# Minibinder design against an ascidian myelin P2-like protein

A positively charged lysine stands among mostly hydrophobic neighbours on a helix of the target, a myelin P2 protein-like sequence from Ascidiacea. The binder is an 83-residue miniprotein. All structures and effects described here are model predictions, untested by experiment.

Target: MASPLFGKWKLEKSDNFDNYMKAVGVNIALRKMGAVVSSTSEISDVGGNKLRINTQSTFKSADVTFPLGEEFEEHTMDGRVTKTTIVWEGNDKLHQVQKWNDGKRICTLDWIYVDGGMDLRLECDGVVCVRHHSKC

Starting binder: MEYGFRRIDSKEYVRRVKEALEKPSAEVGFEDLEYEGREFVRAKIIEDGEKVIFLSDVETDIEYNAEDDDEVREIMEAIVENQ

Folding the sequences together gives this model.
Amino acid sequence: MASPLFGKWKLEKSDNFDNYMKAVGVNIALRKMGAVVSSTSEISDVGGNKLRINTQSTFKSADVTFPLGEEFEEHTMDGRVTKTTIVWEGNDKLHQVQKWNDGKRICTLDWIYVDGGMDLRLECDGVVCVRHHSKC
Amino acid sequence: MEYGFRRIDSKEYVRRVKEALEKPSAEVGFEDLEYEGREFVRAKIIEDGEKVIFLSDVETDIEYNAEDDDEVREIMEAIVENQ
Repeated sequence: MASPLFGKWKLEKSDNFDNYMKAVGVNIALRKMGAVVSSTSEISDVGGNKLRINTQSTFKSADVTFPLGEEFEEHTMDGRVTKTTIVWEGNDKLHQVQKWNDGKRICTLDWIYVDGGMDLRLECDGVVCVRHHSKC
Repeated sequence: MEYGFRRIDSKEYVRRVKEALEKPSAEVGFEDLEYEGREFVRAKIIEDGEKVIFLSDVETDIEYNAEDDDEVREIMEAIVENQ
């Protein structure tokens, strides 16, 4: 499946990231570091109805290969173990849902192609954060 | 008992750790610690065989510079005993 999301993306800026991290339960000591470091994310098609999202930073990293539309166990950069589902919405948006604490906690991540860039829209408990990326 | 331990300014803590994270020659590790229900984060920087340890008290947002892991434990114990 062709998608403008495939490729490597560099984080340029974040809107409201501290409040999102608070909502997820990240403590202040870790939020202070998360607020000042940058990252790259590479999204690729690895065949077999699977994608790979590889996020690298000097602080925390995650390299996840997952089946589209099937729930998998995700070990998040902030230390949660979640039941996660990721699906396409069209060819320019990935919709990711993370559930933990027996489904009592939920957050969503939307990876959205926008005007030659990529926005990662995060939502937890009504708190919305947008992390803006440029193609690299 | 924070009077007997070396505190570090929070901006200086962030600056020092970020600087180390950006150096290929340095290793930086973070560990969540808990002592009697109180949460802490230990940041350890290793560069050229030298070690720098910071301990953050999550409740107060106060950072300390510790000489070693024994002092980390002493700081946590002292903070809890003075609650």

The site comprises the target's helical Ile28, Ala29, Leu30, Lys32, Met33 and Val36, plus loop residues Asn27, Val37, Thr58 and Phe59. Each trial mutates the baseline, meaning the best binder so far.

Trial 1. With phenylalanine 30 to isoleucine and valine 58 to histidine, the complex seems far more loosely bound in the prediction. Binder Phe30, on strand 1, lies against target Leu30, Met33 and Phe59, while loop residue Val58 meets target Asn27. The variant has no reliable placement, and either the lost ring or the bulkier histidine could be responsible.

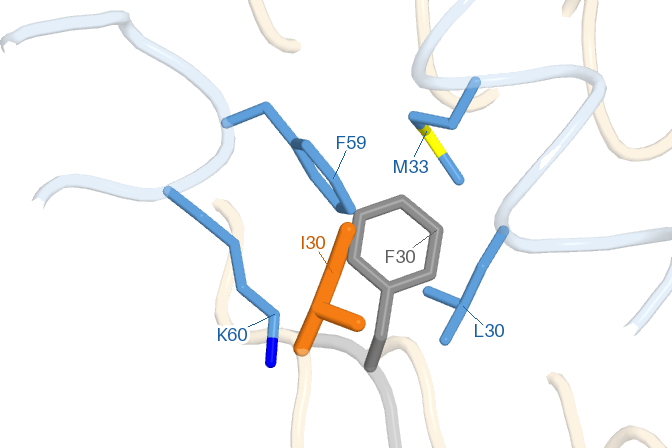
Phenylalanine 30 to isoleucine near target Leu30, Met33 and Phe59, with the old side chain gray, the new one orange and target residues blue. The close-ups each come from a single predicted structure, whose polar contacts are dashed; only those that persist from model to model count as bonds in the text.

Trial 2. It would seem that valine 58 to threonine and aspartate 61 to glutamate leave predicted affinity much lower. Binder Asp61, on strand 4, contacts target Ile28 and forms a salt bridge with Lys32. Glutamate keeps the charge and threonine keeps valine's shape, yet the docking becomes uncertain. Reach at 61 or polarity at 58 may matter.

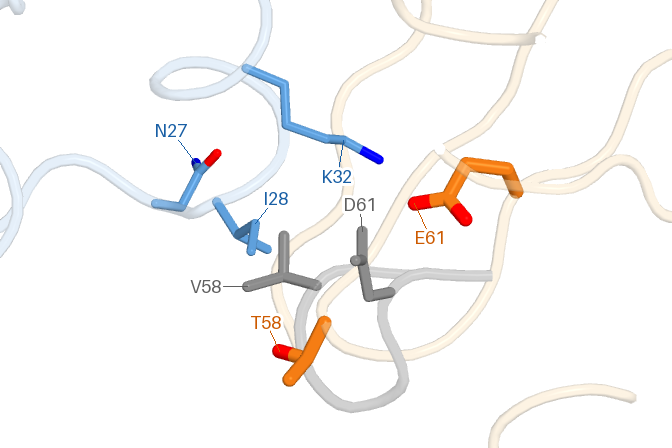
Aspartate 61 to glutamate and valine 58 to threonine near target Asn27, Ile28 and Lys32.

Trial 3. Tyrosine 13 to phenylalanine, aspartate 32 to asparagine and aspartate 61 to serine together seem to hurt predicted binding badly. Binder Tyr13 only grazes target Lys32, as binder Asp32 does target Asn27 and Leu30. Losing the Asp61 salt bridge is a plausible cause, but the variant gives no trustworthy complex to inspect.

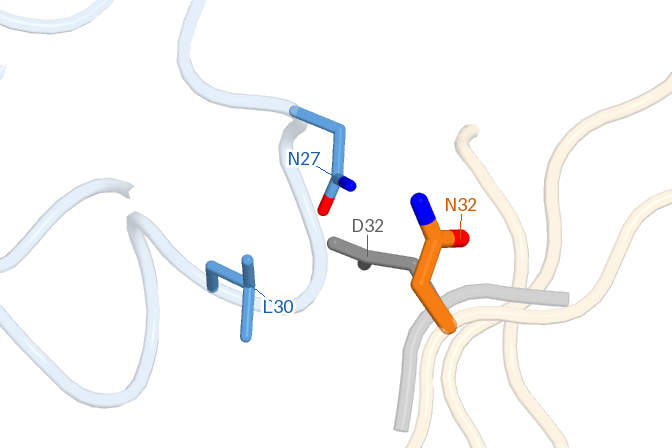
Aspartate 32 to asparagine near target Asn27 and Leu30.

Trial 4. When it comes to lysine 18 to valine, leucine 21 to aspartate and phenylalanine 30 to methionine, predicted binding gets worse. On binder helix 1, Lys18 rests on target Val36, and Leu21 on Thr58 and Phe59. The variant's position is unresolved. A charge beside Phe59 could be costly, as could trading a rigid ring for flexible methionine.

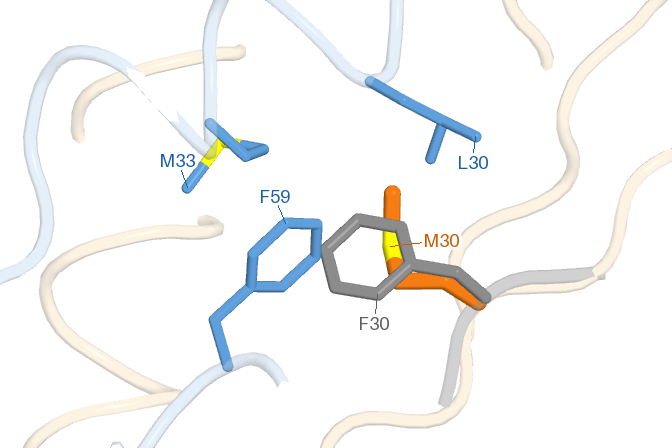
Phenylalanine 30 to methionine near target Leu30, Met33 and Phe59.

Trial 5. With valine 58 to phenylalanine alone, the modelled complex seems much more loosely bound. The binder's valine sits against target Asn27, and with the ring no dependable arrangement emerges. This loop position may have little room for bulk.

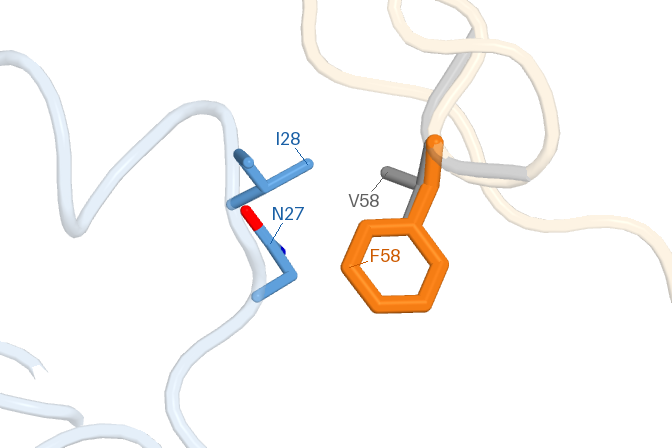
Valine 58 to phenylalanine near target Asn27 and Ile28.

Trial 6. It would seem that valine 17 to alanine, lysine 18 to methionine and glutamate 63 to lysine leave computed affinity lower. Binder Val17 touches target Met33, Lys18 touches Val36, and Glu63 on strand 4 pairs with Lys32. Alanine offers less surface, and the charge reversal could repel Lys32, though the docking is too uncertain to confirm either effect.

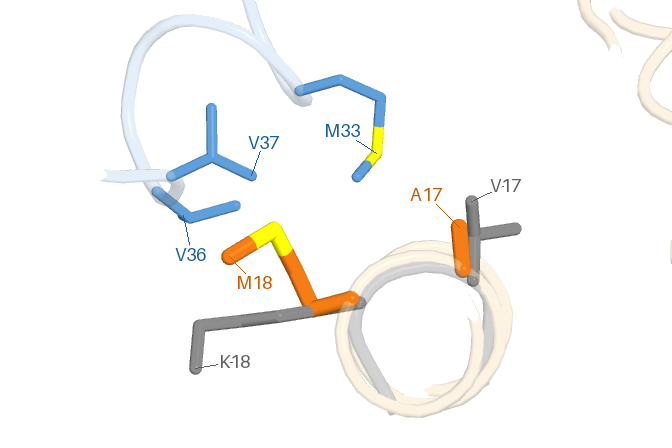
Lysine 18 to methionine and valine 17 to alanine near target Met33, Val36 and Val37.

Trial 7. Aspartate 61 to phenylalanine, on its own, seems to hurt predicted binding severely. A ring might suit target Ile28, but it cannot replace the salt bridge to Lys32, and the binder finds no convincing position. The result suggests that a small acid fits here better than hydrophobic bulk.

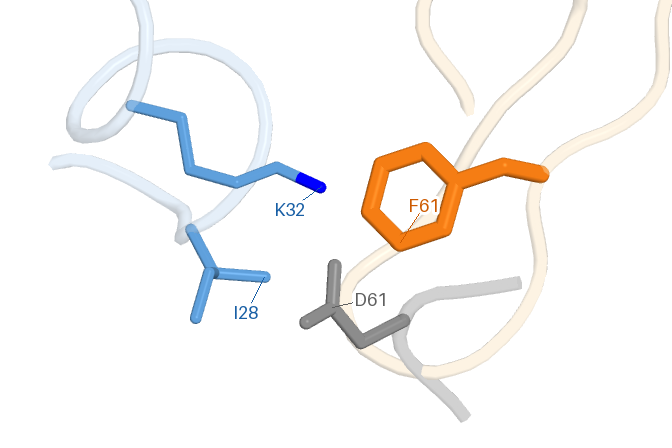
Aspartate 61 to phenylalanine near target Ile28 and Lys32.

Trial 8. When it comes to valine 41 to isoleucine, predicted binding gets better. On binder strand 2, the valine contacts target Ala29 and Leu30, whereas isoleucine reaches Phe59. Binder Tyr13 gains target Met33 and Leu21 gains Val36 and Val37, while Val14 loses Val36. One extra carbon appears to improve the hydrophobic fit, and Ile41 joins the baseline.

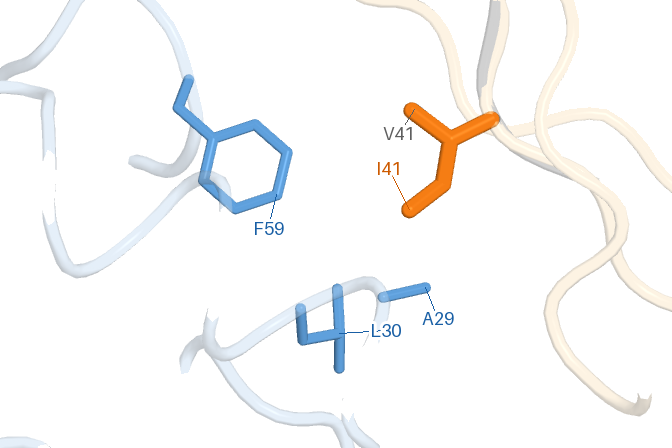
Valine 41 to isoleucine near target Ala29, Leu30 and Phe59.

Trial 9. With isoleucine 41 to valine and alanine 43 to valine, the predicted complex seems far looser. The reversion shortens the side chain that reaches target Phe59, while binder Ala43, also on strand 2, has no lasting target contact. Undoing the previous gain probably contributes, but this does not explain why the variant cannot be placed reliably.

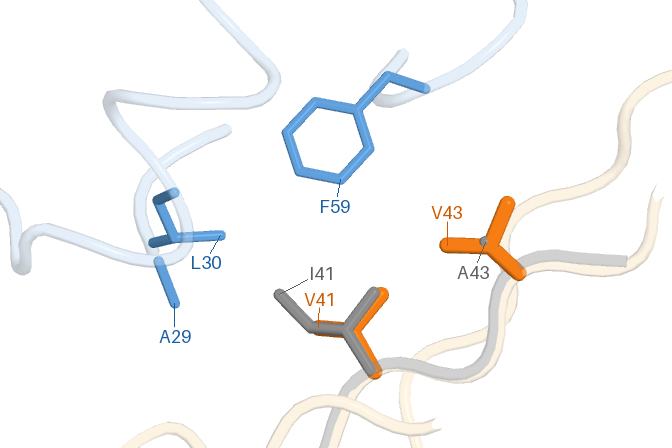
Isoleucine 41 to valine and alanine 43 to valine near target Ala29, Leu30 and Phe59.

Trial 10. It would seem that phenylalanine 30 to leucine and aspartate 61 to serine leave predicted affinity far lower. Binder Phe30 now lies against target Met33, Thr58 and Phe59. Leucine offers less surface there, and serine lacks the charge to pair with Lys32. The docking is uncertain, and the two effects cannot be separated.

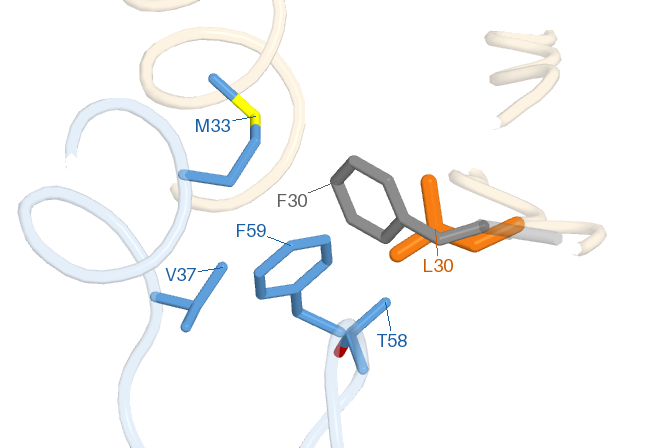
Phenylalanine 30 to leucine near target Met33, Thr58 and Phe59.

Trial 11. Tyrosine 13 to valine and aspartate 61 to leucine seem to hurt modelled binding greatly. Valine may be too short to reach target Met33 as binder Tyr13 does. Leucine is close to aspartate in shape but offers target Lys32 no charge. No well-defined complex results.

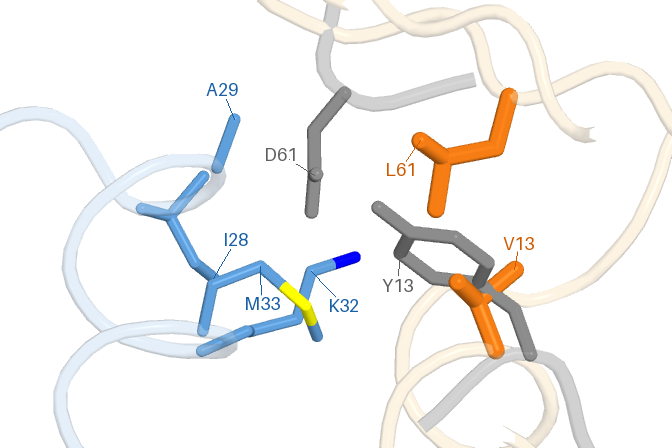
Aspartate 61 to leucine and tyrosine 13 to valine near target Ile28, Ala29, Lys32 and Met33.

Trial 12. When it comes to lysine 18 to glutamate, leucine 21 to alanine and serine 56 to phenylalanine, predicted binding gets better. The binder shifts, and position 18 trades target Val36 for a hydrogen bond to Thr58. Ala21 meets target Phe59, where leucine touched Val36, Val37 and Thr58. On strand 3, Phe56 covers target Ile28, Ala29 and Lys32, where serine only brushed Ala29.

Binder Tyr13 now lies along target Ala29 and Lys32 and hydrogen-bonds to the Ala29 backbone. Binder Val14 loses target Lys32, and Phe30 loses Met33 and Thr58. All three mutations enter the baseline, with their individual shares unknown.

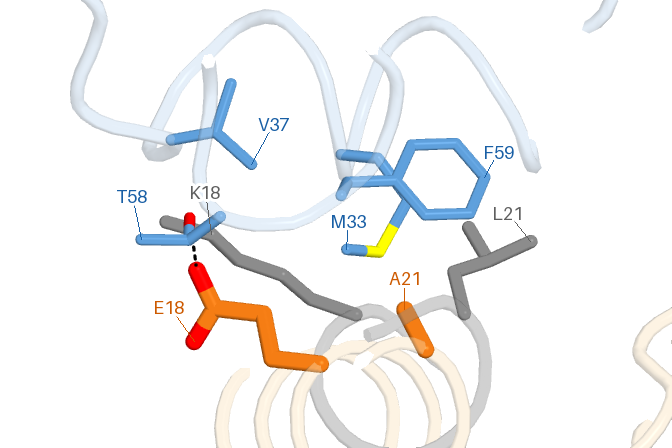
Leucine 21 to alanine and lysine 18 to glutamate near target Met33, Thr58 and Phe59.

Trial 13. With phenylalanine 56 to leucine and glutamate 63 to leucine, the computed complex seems much more loosely bound. The first removes the ring over target Ile28, Ala29 and Lys32, and the second removes a salt bridge to Lys32. The binder's placement becomes doubtful, perhaps because that lysine loses both nonpolar cover and a charge partner.

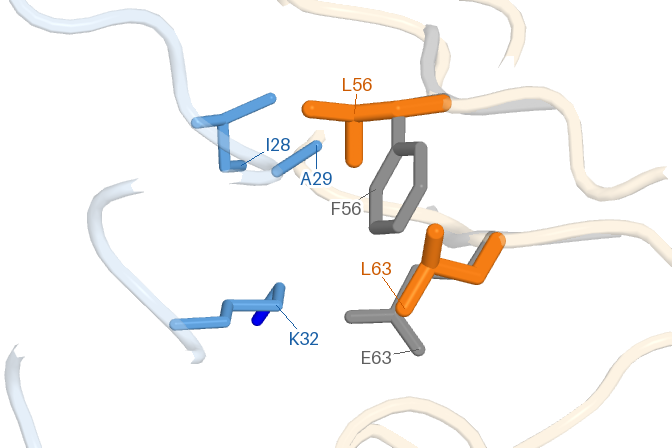
Phenylalanine 56 to leucine and glutamate 63 to leucine near target Ile28, Ala29 and Lys32.

Trial 14. It would seem that alanine 43 to valine and asparagine 65 to glutamate leave predicted affinity higher. Neither binder position had a steady target contact, and afterwards only Val43 lightly touches target Ala29. Elsewhere, binder Val14 regains target Lys32, Glu22 meets Thr58, and Asp32 hydrogen-bonds to Asn27, while Phe56 loses Ile28. The benefit may therefore be indirect. Both mutations are kept.

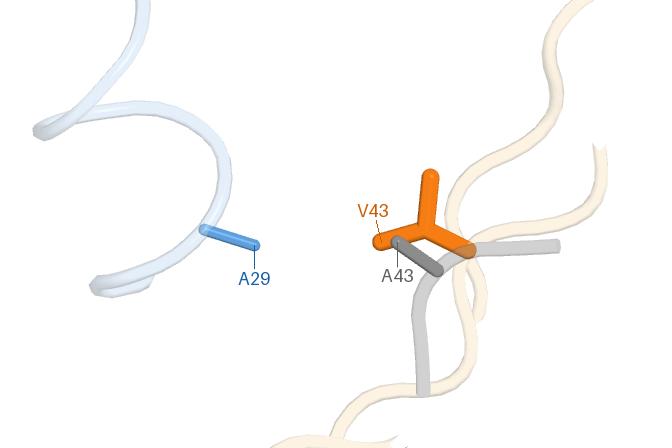
Alanine 43 to valine near target Ala29.

Trial 15. Phenylalanine 30 to leucine and glutamate 63 to tryptophan seem to hurt predicted binding sharply. Binder Phe30 here spans target Ala29, Leu30 and Phe59, a patch leucine may fill less well. Tryptophan puts bulk in place of an acid paired with target Lys32. The model again fails to settle on a position.

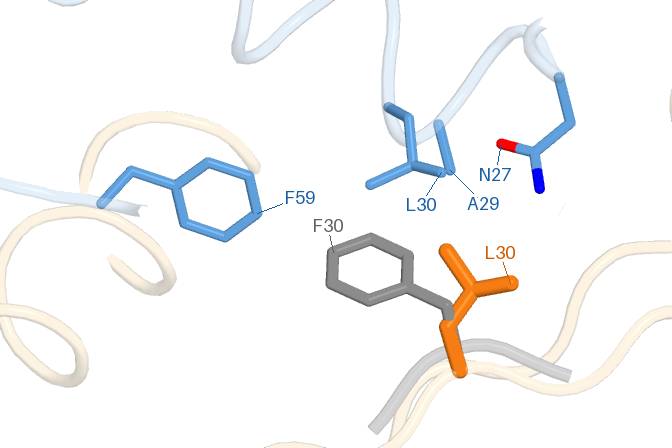
Phenylalanine 30 to leucine near target Ala29, Leu30 and Phe59.

Trial 16. When it comes to glutamate 18 to valine and aspartate 61 to leucine, predicted binding gets much worse. Binder Val18 contacts target Met33 but gives up the hydrogen bond to Thr58, which binder Glu22 also stops touching. Leu61 only skims target Ile28 and has no salt bridge to Lys32. The new hydrophobic contact apparently cannot offset these losses.

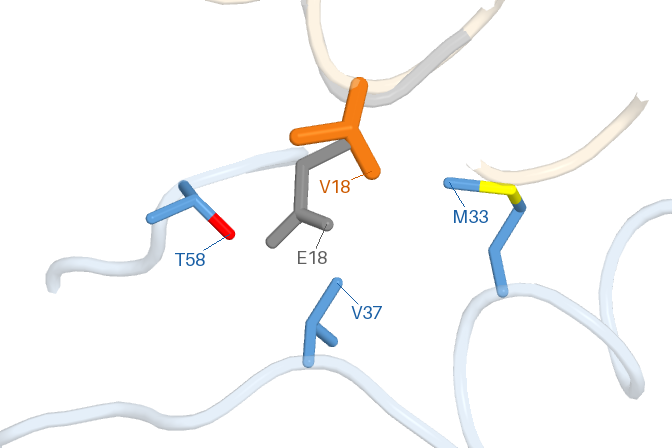
Glutamate 18 to valine near target Met33, Val37 and Thr58.

Trial 17. With valine 17 to arginine and isoleucine 41 to proline, the modelled complex seems far more loosely bound. Binder Val17 sits against target Met33 and Phe59, and Ile41 now against Asn27 and Ala29. Arginine brings charge to a hydrophobic patch, and proline may disrupt strand 2. No credible docking remains.

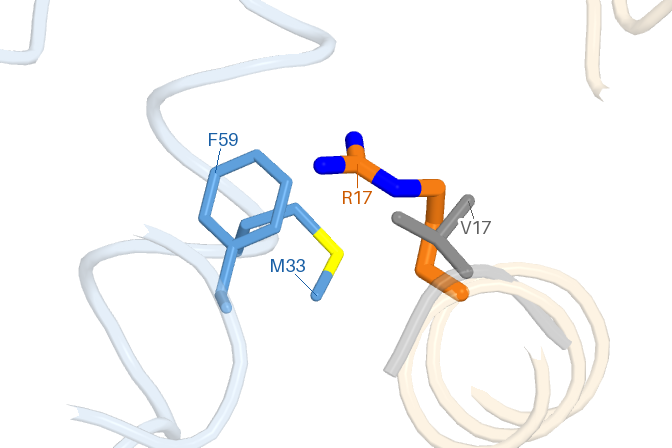
Valine 17 to arginine near target Met33 and Phe59.

The best design comes from trial 14 and carries Glu18, Ala21, Ile41, Val43, Phe56 and Glu65. Its interface is confidently modelled, and it is predicted to bind far better than the start.

Final binder: MEYGFRRIDSKEYVRRVEEAAEKPSAEVGFEDLEYEGREFIRVKIIEDGEKVIFLFDVETDIEYEAEDDDEVREIMEAIVENQ

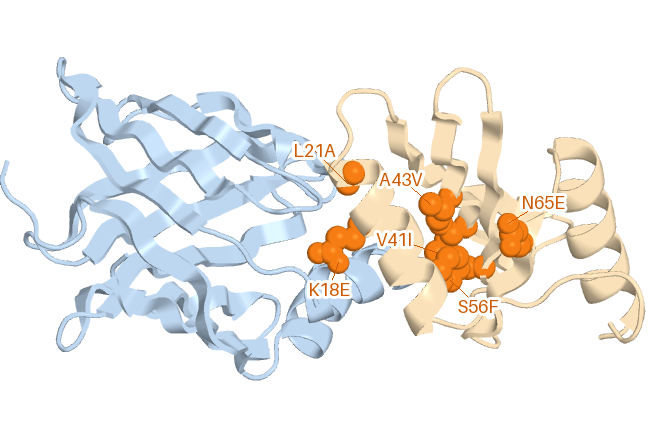
The final complex, with the target pale blue, the binder pale orange and side chains that differ from the start as orange spheres.

## What the target wants

The predictions favor surrounding target Lys32 with acids at binder positions 61 and 63, a hydrogen bond from Ser10, and nonpolar surface from Tyr13, Val14 and Phe56. For the hydrophobic patch of target Ala29, Leu30, Met33 and Phe59, they favor aromatic Tyr13 and Phe30, branched Val17 and Ile41, and a small Ala21. At the edges, binder Glu18 hydrogen-bonds to target Thr58 and binder Asp32 to target Asn27.

They disfavor phenylalanine at binder position 58 or 61, each tested alone. Less certainly, since these mutations came in combinations, they disfavor other replacements of Asp61 or Glu63, removing the ring at 13, 30 or 56, charge at 17 or 21, and proline at 41.